The target is exodeoxyribonuclease 7 small subunit, from Alphaproteobacteria.

Target sequence: MNDNATVEQMSFEEALAALEEIVRRMETGKVKLDDAIACYEQGTMLRKHCEKKLADARLKIDKITASPNGEATGISPLPME

Starting binder: SSKILIFILKALIEDLEVIVDTADEELEAVEEKLEEEEDDDDEDEEEIEMKAEIKRDLKAARAKAKYLLNSYKVLLNKAEAEDDDDDDDD

Predicted starting complex, target first:
Amino acid sequence: MNDNATVEQMSFEEALAALEEIVRRMETGKVKLDDAIACYEQGTMLRKHCEKKLADARLKIDKITASPNGEATGISPLPME
Amino acid sequence: SSKILIFILKALIEDLEVIVDTADEELEAVEEKLEEEEDDDDEDEEEIEMKAEIKRDLKAARAKAKYLLNSYKVLLNKAEAEDDDDDDDD
């Protein structure tokens, strides 16, 4: 029952959609204190997940650039791999 | 109550501001790295295209986060105005 594990399965777009859903529920004015605390905690988890997804993009570029020969990783095998 | 809504909206806006700032920082870092690599000798065409796709994905992510952030800010302003009307009317 780890909410973090559920969030970890989301794409960046799914995480933003989950944040948007929180806002839509709150627009109706039906948020009680216990629900608000859960929404806050969910927002924090979704934010951290989004940060990770954004950072992954730079890591992917670093891996592409790490070829010592300057060769593309997707076309020919690298000697070091 | 309106006060609970305002509290949570402020927290979510802070979360979204971090997401937008992170997307900006990551996009800047990616653009700087790609500019350095343009000075290198032969870059593979597929490598260049893979990196361009990642850059496009970051731009799209930034745009989506900014849109939601602006939507939250509009909602916060509306919620604060409604809360004030009941207390501050003459």

All structures and binding outcomes here come from a structure prediction model, and none has been measured experimentally.

What does the substitution A23L do to the binder? Ala23, in its first helix, rests against target Leu54. The design is far less likely to bind, by the model, so the starting sequence remains the template, the best design so far. Leucine still reaches Leu54, but contacts with target Ala57 and Thr65 disappear, suggesting that its bulk disturbs the fit.

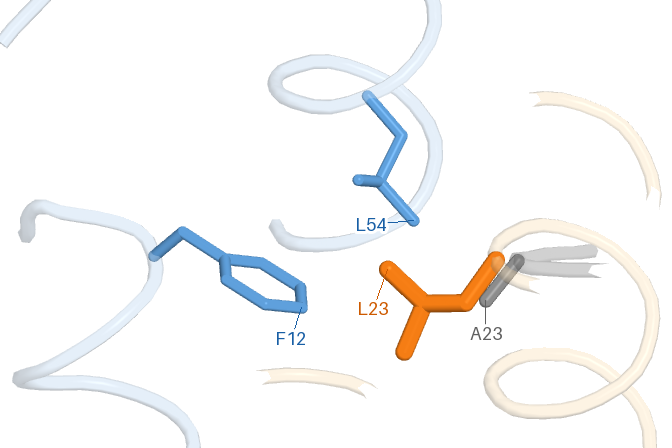
A23L near target Phe12 and Leu54, with the old side chain gray, the new one orange and target residues blue. Throughout, dashed lines are the polar contacts of just the one model drawn; the text goes by what most predictions agree on, which may be fewer bonds.

How about T22H, next door? Thr22 also leans on target Leu54. By the score, this design is far inferior. The model cannot place the binder with confidence, so there are no contacts to explain why.

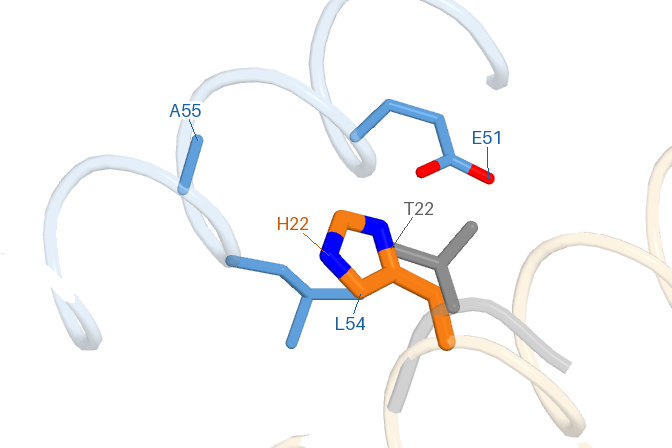
T22H with target Glu51, Leu54 and Ala55.

What happens with V18Q and M50I together? Val18 touches target Arg47 and Glu51, while Met50, in the second helix, touches target Ile64. The score is about level, and the template stays. Gln18 keeps only Arg47 and Ile50 still meets Ile64, so both positions appear to have some latitude.

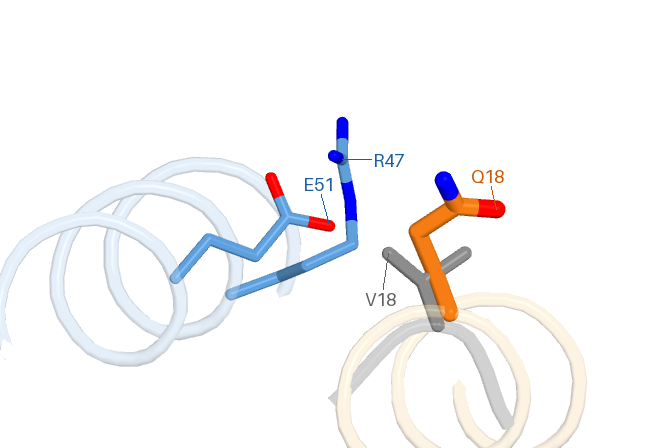
V18Q with target Arg47 and Glu51.

What comes of L12F? Leu12 only grazes target Leu19, Ile22, Val23, Met26, Cys39 and Gly43. The model finds this design more likely to bind, and it becomes the template. Phe12 settles against all of those except Met26, and binder Ile8 gains target Cys39. The ring probably fills a hydrophobic hollow that leucine left partly empty, outweighing a lost hydrogen bond from binder Tyr72 to the target backbone.

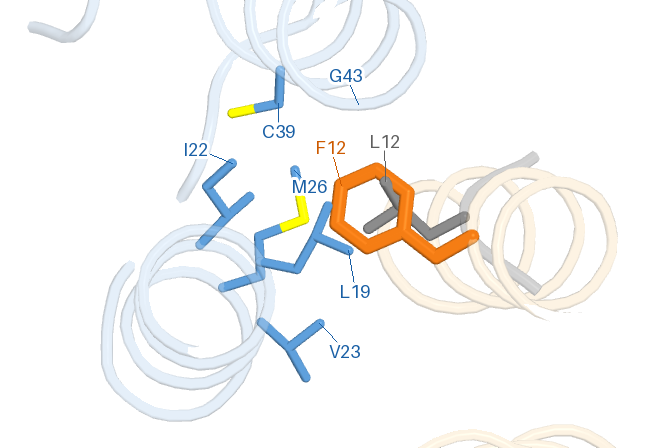
L12F with target Leu19, Ile22, Val23, Met26, Cys39 and Gly43.

Does L16I make a difference? Binder Leu16 brushes target Leu16 and Leu19. The result is inferior by the score and is dropped. Isoleucine only skims Leu19, and binder Ile8 loses target Cys39, although Tyr72 gains hydrogen bonds to the target backbone. Branching close to the main chain may disturb the neighboring packing.

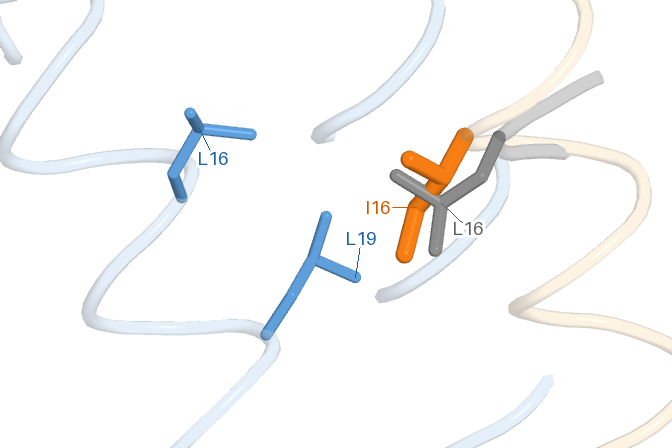
L16I with target Leu16 and Leu19.

What does removing a hydroxyl with Y72F do? Tyr72, in the second helix, lies against target Val23. The design is about as likely to bind, by the model, and is not adopted. Phe72 touches target Leu19, Glu20 and Val23, so the ring seems sufficient here.

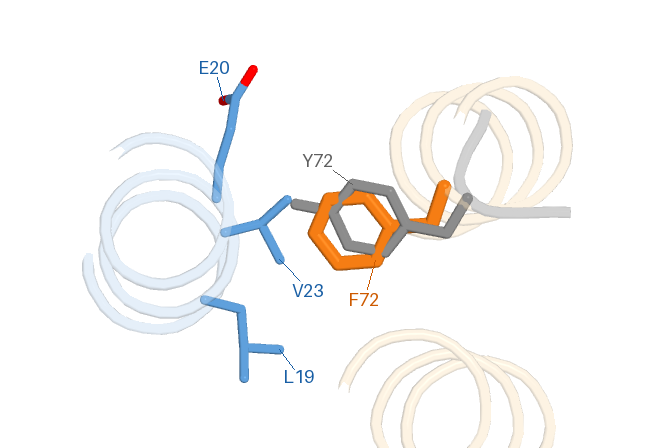
Y72F with target Leu19, Glu20 and Val23.

How do T22F and L75H fare together? Thr22 contacts target Leu54, and Leu75 contacts target Glu27. The score rates the pair inferior. Phe22 spreads across target Glu51, Leu54 and Ala55, and His75 hydrogen-bonds to Glu27, but binder Val18 and Lys33 each lose a contact. Those losses may outweigh the gains, though neither substitution can be singled out.

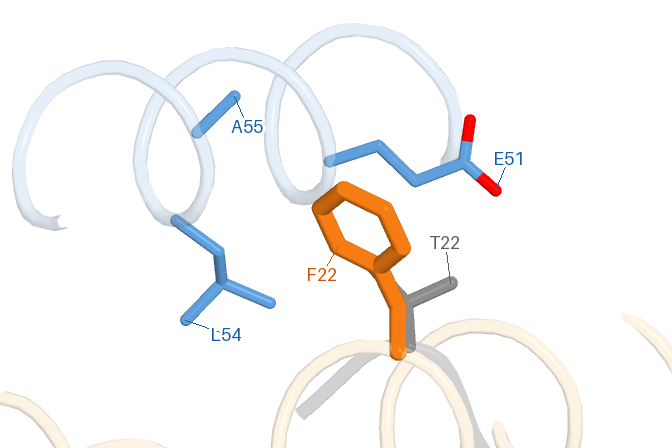
T22F with target Glu51, Leu54 and Ala55.

What about L58F with K64F? Leu58 sits against target Leu54 and Ala57, and Lys64 forms a salt bridge with target Glu13. Binding becomes far less likely, by the model. No reliable arrangement emerges, leaving crowding at 58 and the missing charge at 64 as possible causes.

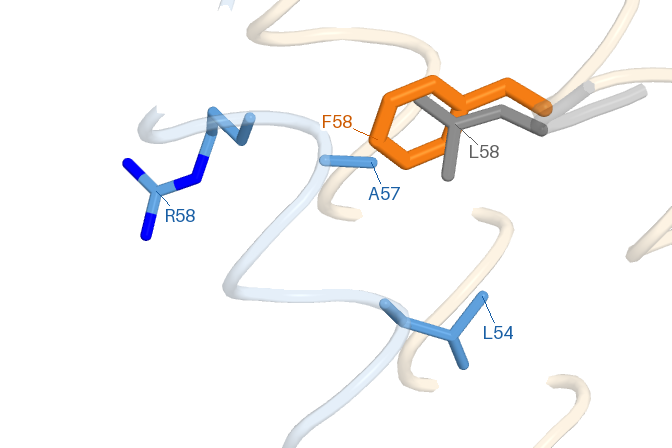
L58F, laid onto the template's pose, with target Leu54, Ala57 and Arg58.

Where does K51L with Y72F lead? Lys51 lies along target Ile61, Ile64 and Thr65, and Tyr72 meets target Val23. This design is far inferior by the score. The binder shifts, Leu51 keeps only Ile64, and binder Leu9 and Phe12 lose target Val23. Since Y72F alone was neutral, K51L is the likely cause, perhaps because leucine lacks lysine's reach.

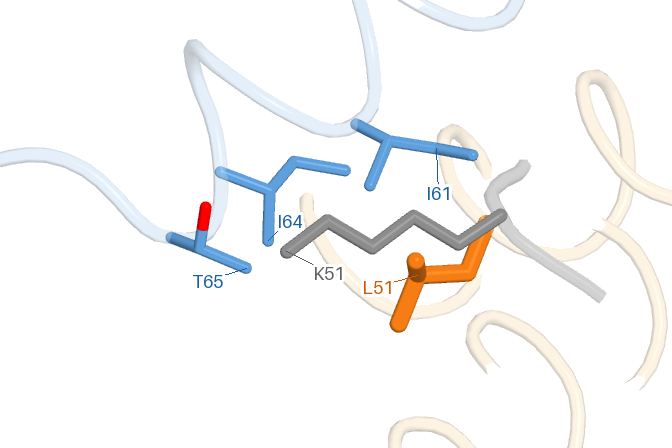
K51L with target Ile61, Ile64 and Thr65.

What is the effect of F7H and E26A? Phe7 rests on target Tyr40, while Glu26 touches target Leu54 and forms a salt bridge with Arg58. The model makes this design far less likely to bind. His7 hardly reaches Tyr40, and Ala26 touches Arg58 but loses both Leu54 and the charge pairing. Either loss could be responsible.

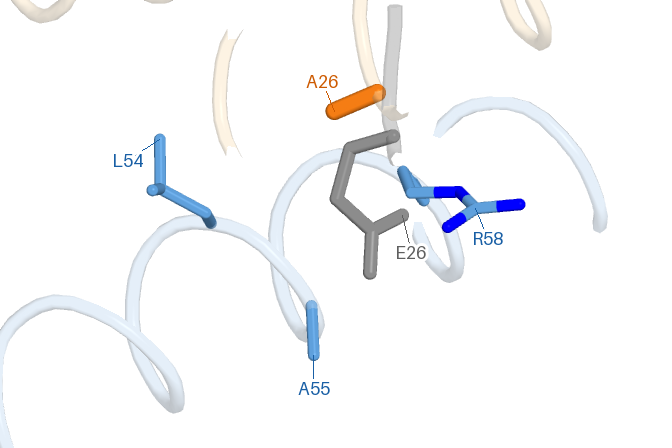
E26A with target Leu54, Ala55 and Arg58.

What if A23G and L34A trim two side chains? Ala23 meets target Leu54, whereas Leu34 has no lasting target contact. The outcome is far inferior by the score. Gly23 scarcely touches Leu54, Ala34 makes no steady contact, and packing on target Cys39 and Ile61 thins. Glycine may loosen the helix, or Leu34 may have supported the binder's own fold.

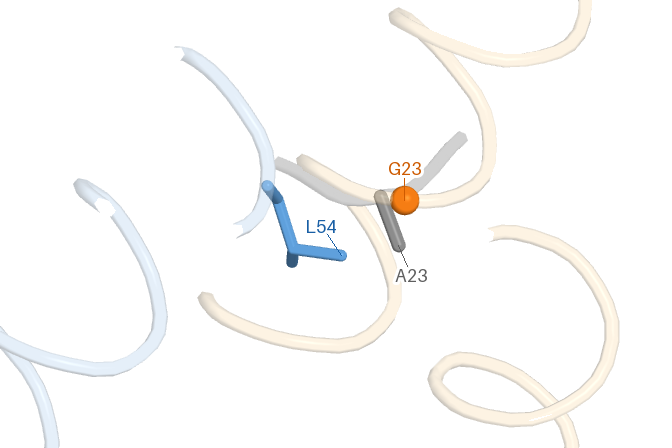
A23G with target Leu54.

How does the binder respond to L9K and A65M? Leu9 contacts target Val23, and Ala65 lies just within reach of target Phe12 and Leu16. By the model, it is far less likely to bind. Its placement is uncertain, so a charge against a hydrophobic patch and crowding by methionine are only guesses at the cause.

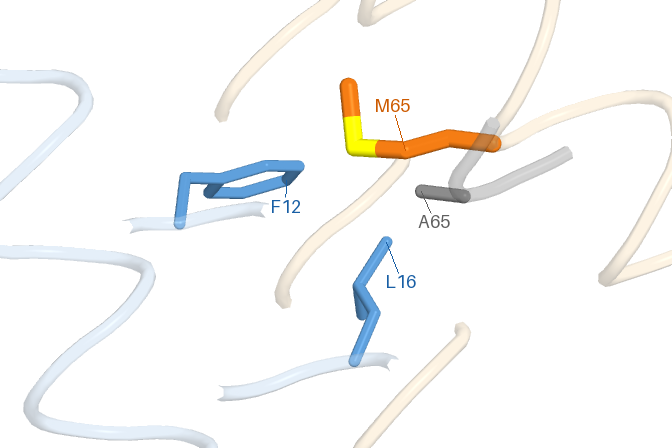
A65M, laid onto the template's pose, with target Phe12 and Leu16.

What does A29H do alongside Y72F? Ala29 touches target Arg58, and Tyr72 touches target Val23. The design is superior by the score, and both substitutions enter the template. His29 hydrogen-bonds to target Arg58 and Asp62 and packs against Ile61, while Phe72 meets Glu20 and Val23. As Y72F alone changed little, histidine probably supplies the gain, despite binder Lys33 losing its salt bridge to Asp62.

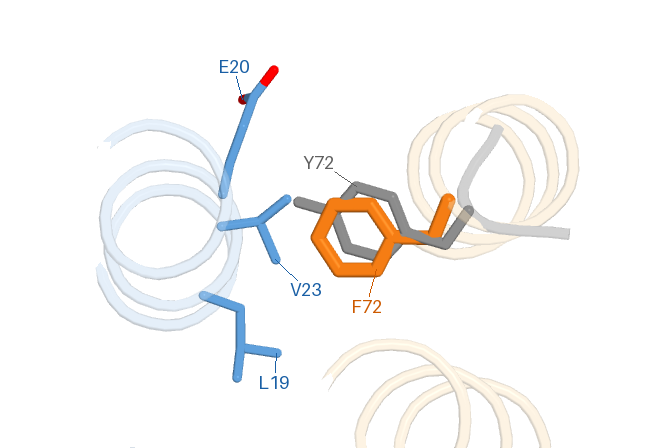
Y72F with target Leu19, Glu20 and Val23.

What follows from D15N and V18I? Asp15 forms a salt bridge with target Arg47, and Val18 touches Arg47 and Glu51. Binding is more likely, by the model, and this becomes the template. Asn15 hydrogen-bonds to both Arg47 and the backbone of target Gly43, while Ile18 keeps valine's partners. Unlike aspartate, asparagine can donate a hydrogen bond, which may help, but the two substitutions were not tested separately.

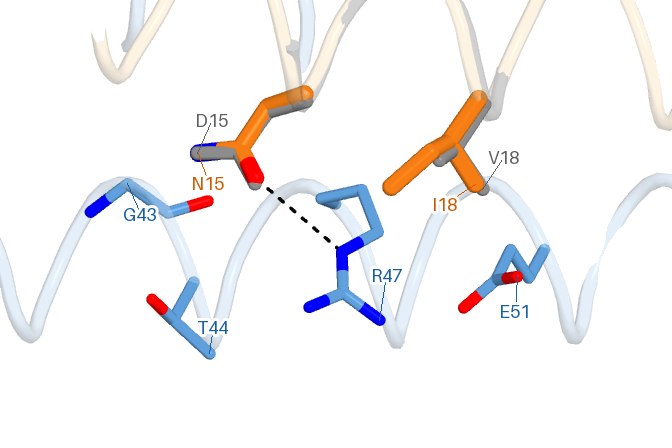
D15N and V18I with target Gly43, Thr44, Arg47 and Glu51.

How do E26M and M50I perform? Glu26 touches target Leu54 and pairs with Arg58, and Met50 meets target Ile64. The score puts this design down as far inferior. Ile50 retains its contact, but Met26 loses Leu54 and the salt bridge, and binder His29 no longer hydrogen-bonds to Arg58. M50I appeared in a neutral pair earlier, so suspicion falls on position 26.

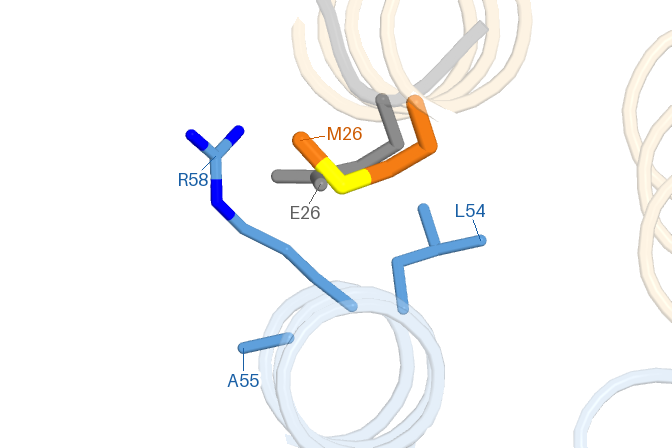
E26M with target Leu54, Ala55 and Arg58.

What do I8R and E47Q change? Ile8 nestles among target Met26, Cys39 and Tyr40, and Glu47 touches target Ile64. The design is far less likely to bind, by the model. Gln47 keeps Ile64, but Arg8 trades Cys39 and Tyr40 for Ala36, and binder Phe12 and Asn15 also lose contacts. A charge plausibly fits this hydrophobic patch poorly, though it is not tested alone.

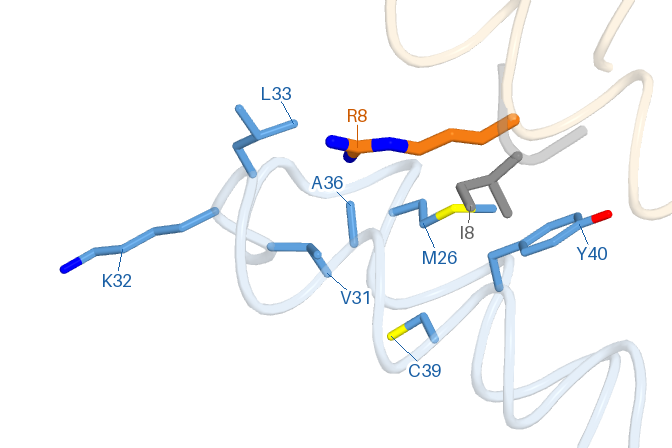
I8R with target Met26, Val31, Lys32, Leu33, Ala36, Cys39 and Tyr40.

And T22K with K64N? Thr22 contacts target Leu54, and Lys64 has its salt bridge to target Glu13. The score hardly moves, so the template stands. Lys22 extends over target Glu51, Leu54 and Ala55, while Asn64 only brushes Glu13 and Leu16. A gain may offset a loss, or neither may matter much. Evidently position 22 can hold a longer side chain.

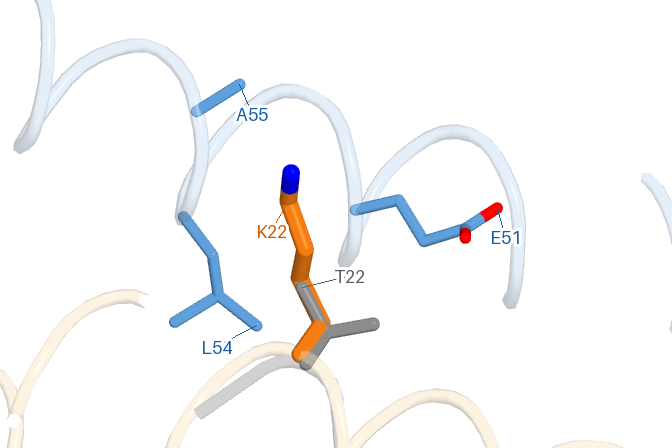
T22K with target Glu51, Leu54 and Ala55.

What results from I19L and E26D? Ile19 packs against target Phe12, Arg47 and Cys50, and Glu26 against Leu54 and Arg58. By the score, the design is far inferior. Leu19 keeps Cys50 but swaps its other partners for Glu51 and Leu54, while Asp26 keeps the salt bridge and loses Leu54. Shape and length seem to matter even when the chemistry is conserved.

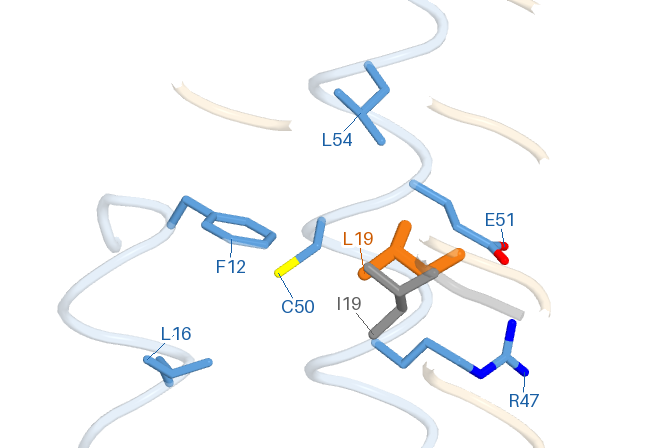
I19L with target Phe12, Leu16, Arg47, Cys50, Glu51 and Leu54.

How does A23L behave in the current template? Ala23 still rests on target Leu54. Once again, the model finds binding far less likely. Leu23 reaches target Phe12 as well as Leu54, but binder Ile8 and Leu9 lose contacts farther along the helix, suggesting that the bulk displaces it.

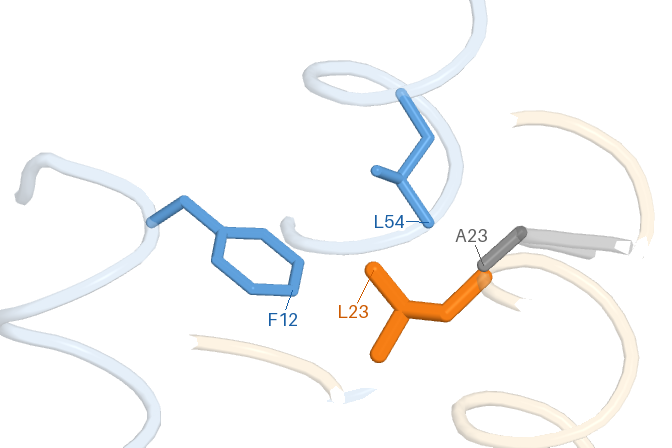
A23L with target Phe12 and Leu54.

The best design carries L12F, D15N, V18I, A29H and Y72F. It is far superior to the start by the score, and its predicted interface is confident.

Final binder: SSKILIFILKAFIENLEIIVDTADEELEHVEEKLEEEEDDDDEDEEEIEMKAEIKRDLKAARAKAKYLLNSFKVLLNKAEAEDDDDDDDD

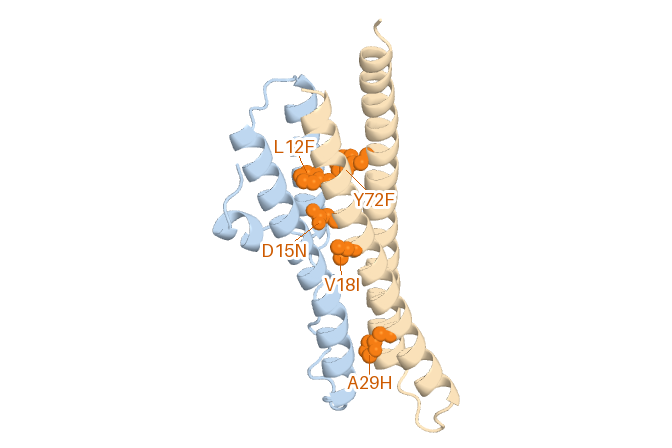
The final complex, with the target pale blue, the binder pale orange and the changed side chains as orange spheres.

So what does this target want? The predictions favor a first helix with hydrophobic residues at 8 and 9 and phenylalanine at 12, covering the patch around target Leu19, Val23, Met26 and Cys39. Further along, they favor the Asn15 and Ile18 pair at target Arg47, Leu16 at target Leu19, Ile19 at target Phe12 and Cys50, and a small alanine at 23 against target Leu54. Around target Arg58, they favor hydrogen bonding from His29 and both the charge and length of Glu26, although position 26 was never changed alone.

On the second helix, the predictions favor long Lys51 across target Ile61 and Ile64, and accept either tyrosine or phenylalanine at 72. They argue against leucine at 23, histidine at 22 and isoleucine at 16. On the weaker evidence of paired substitutions, they also discourage charges at 8 and 9, glycine at 23 and extra bulk at 58 or 65.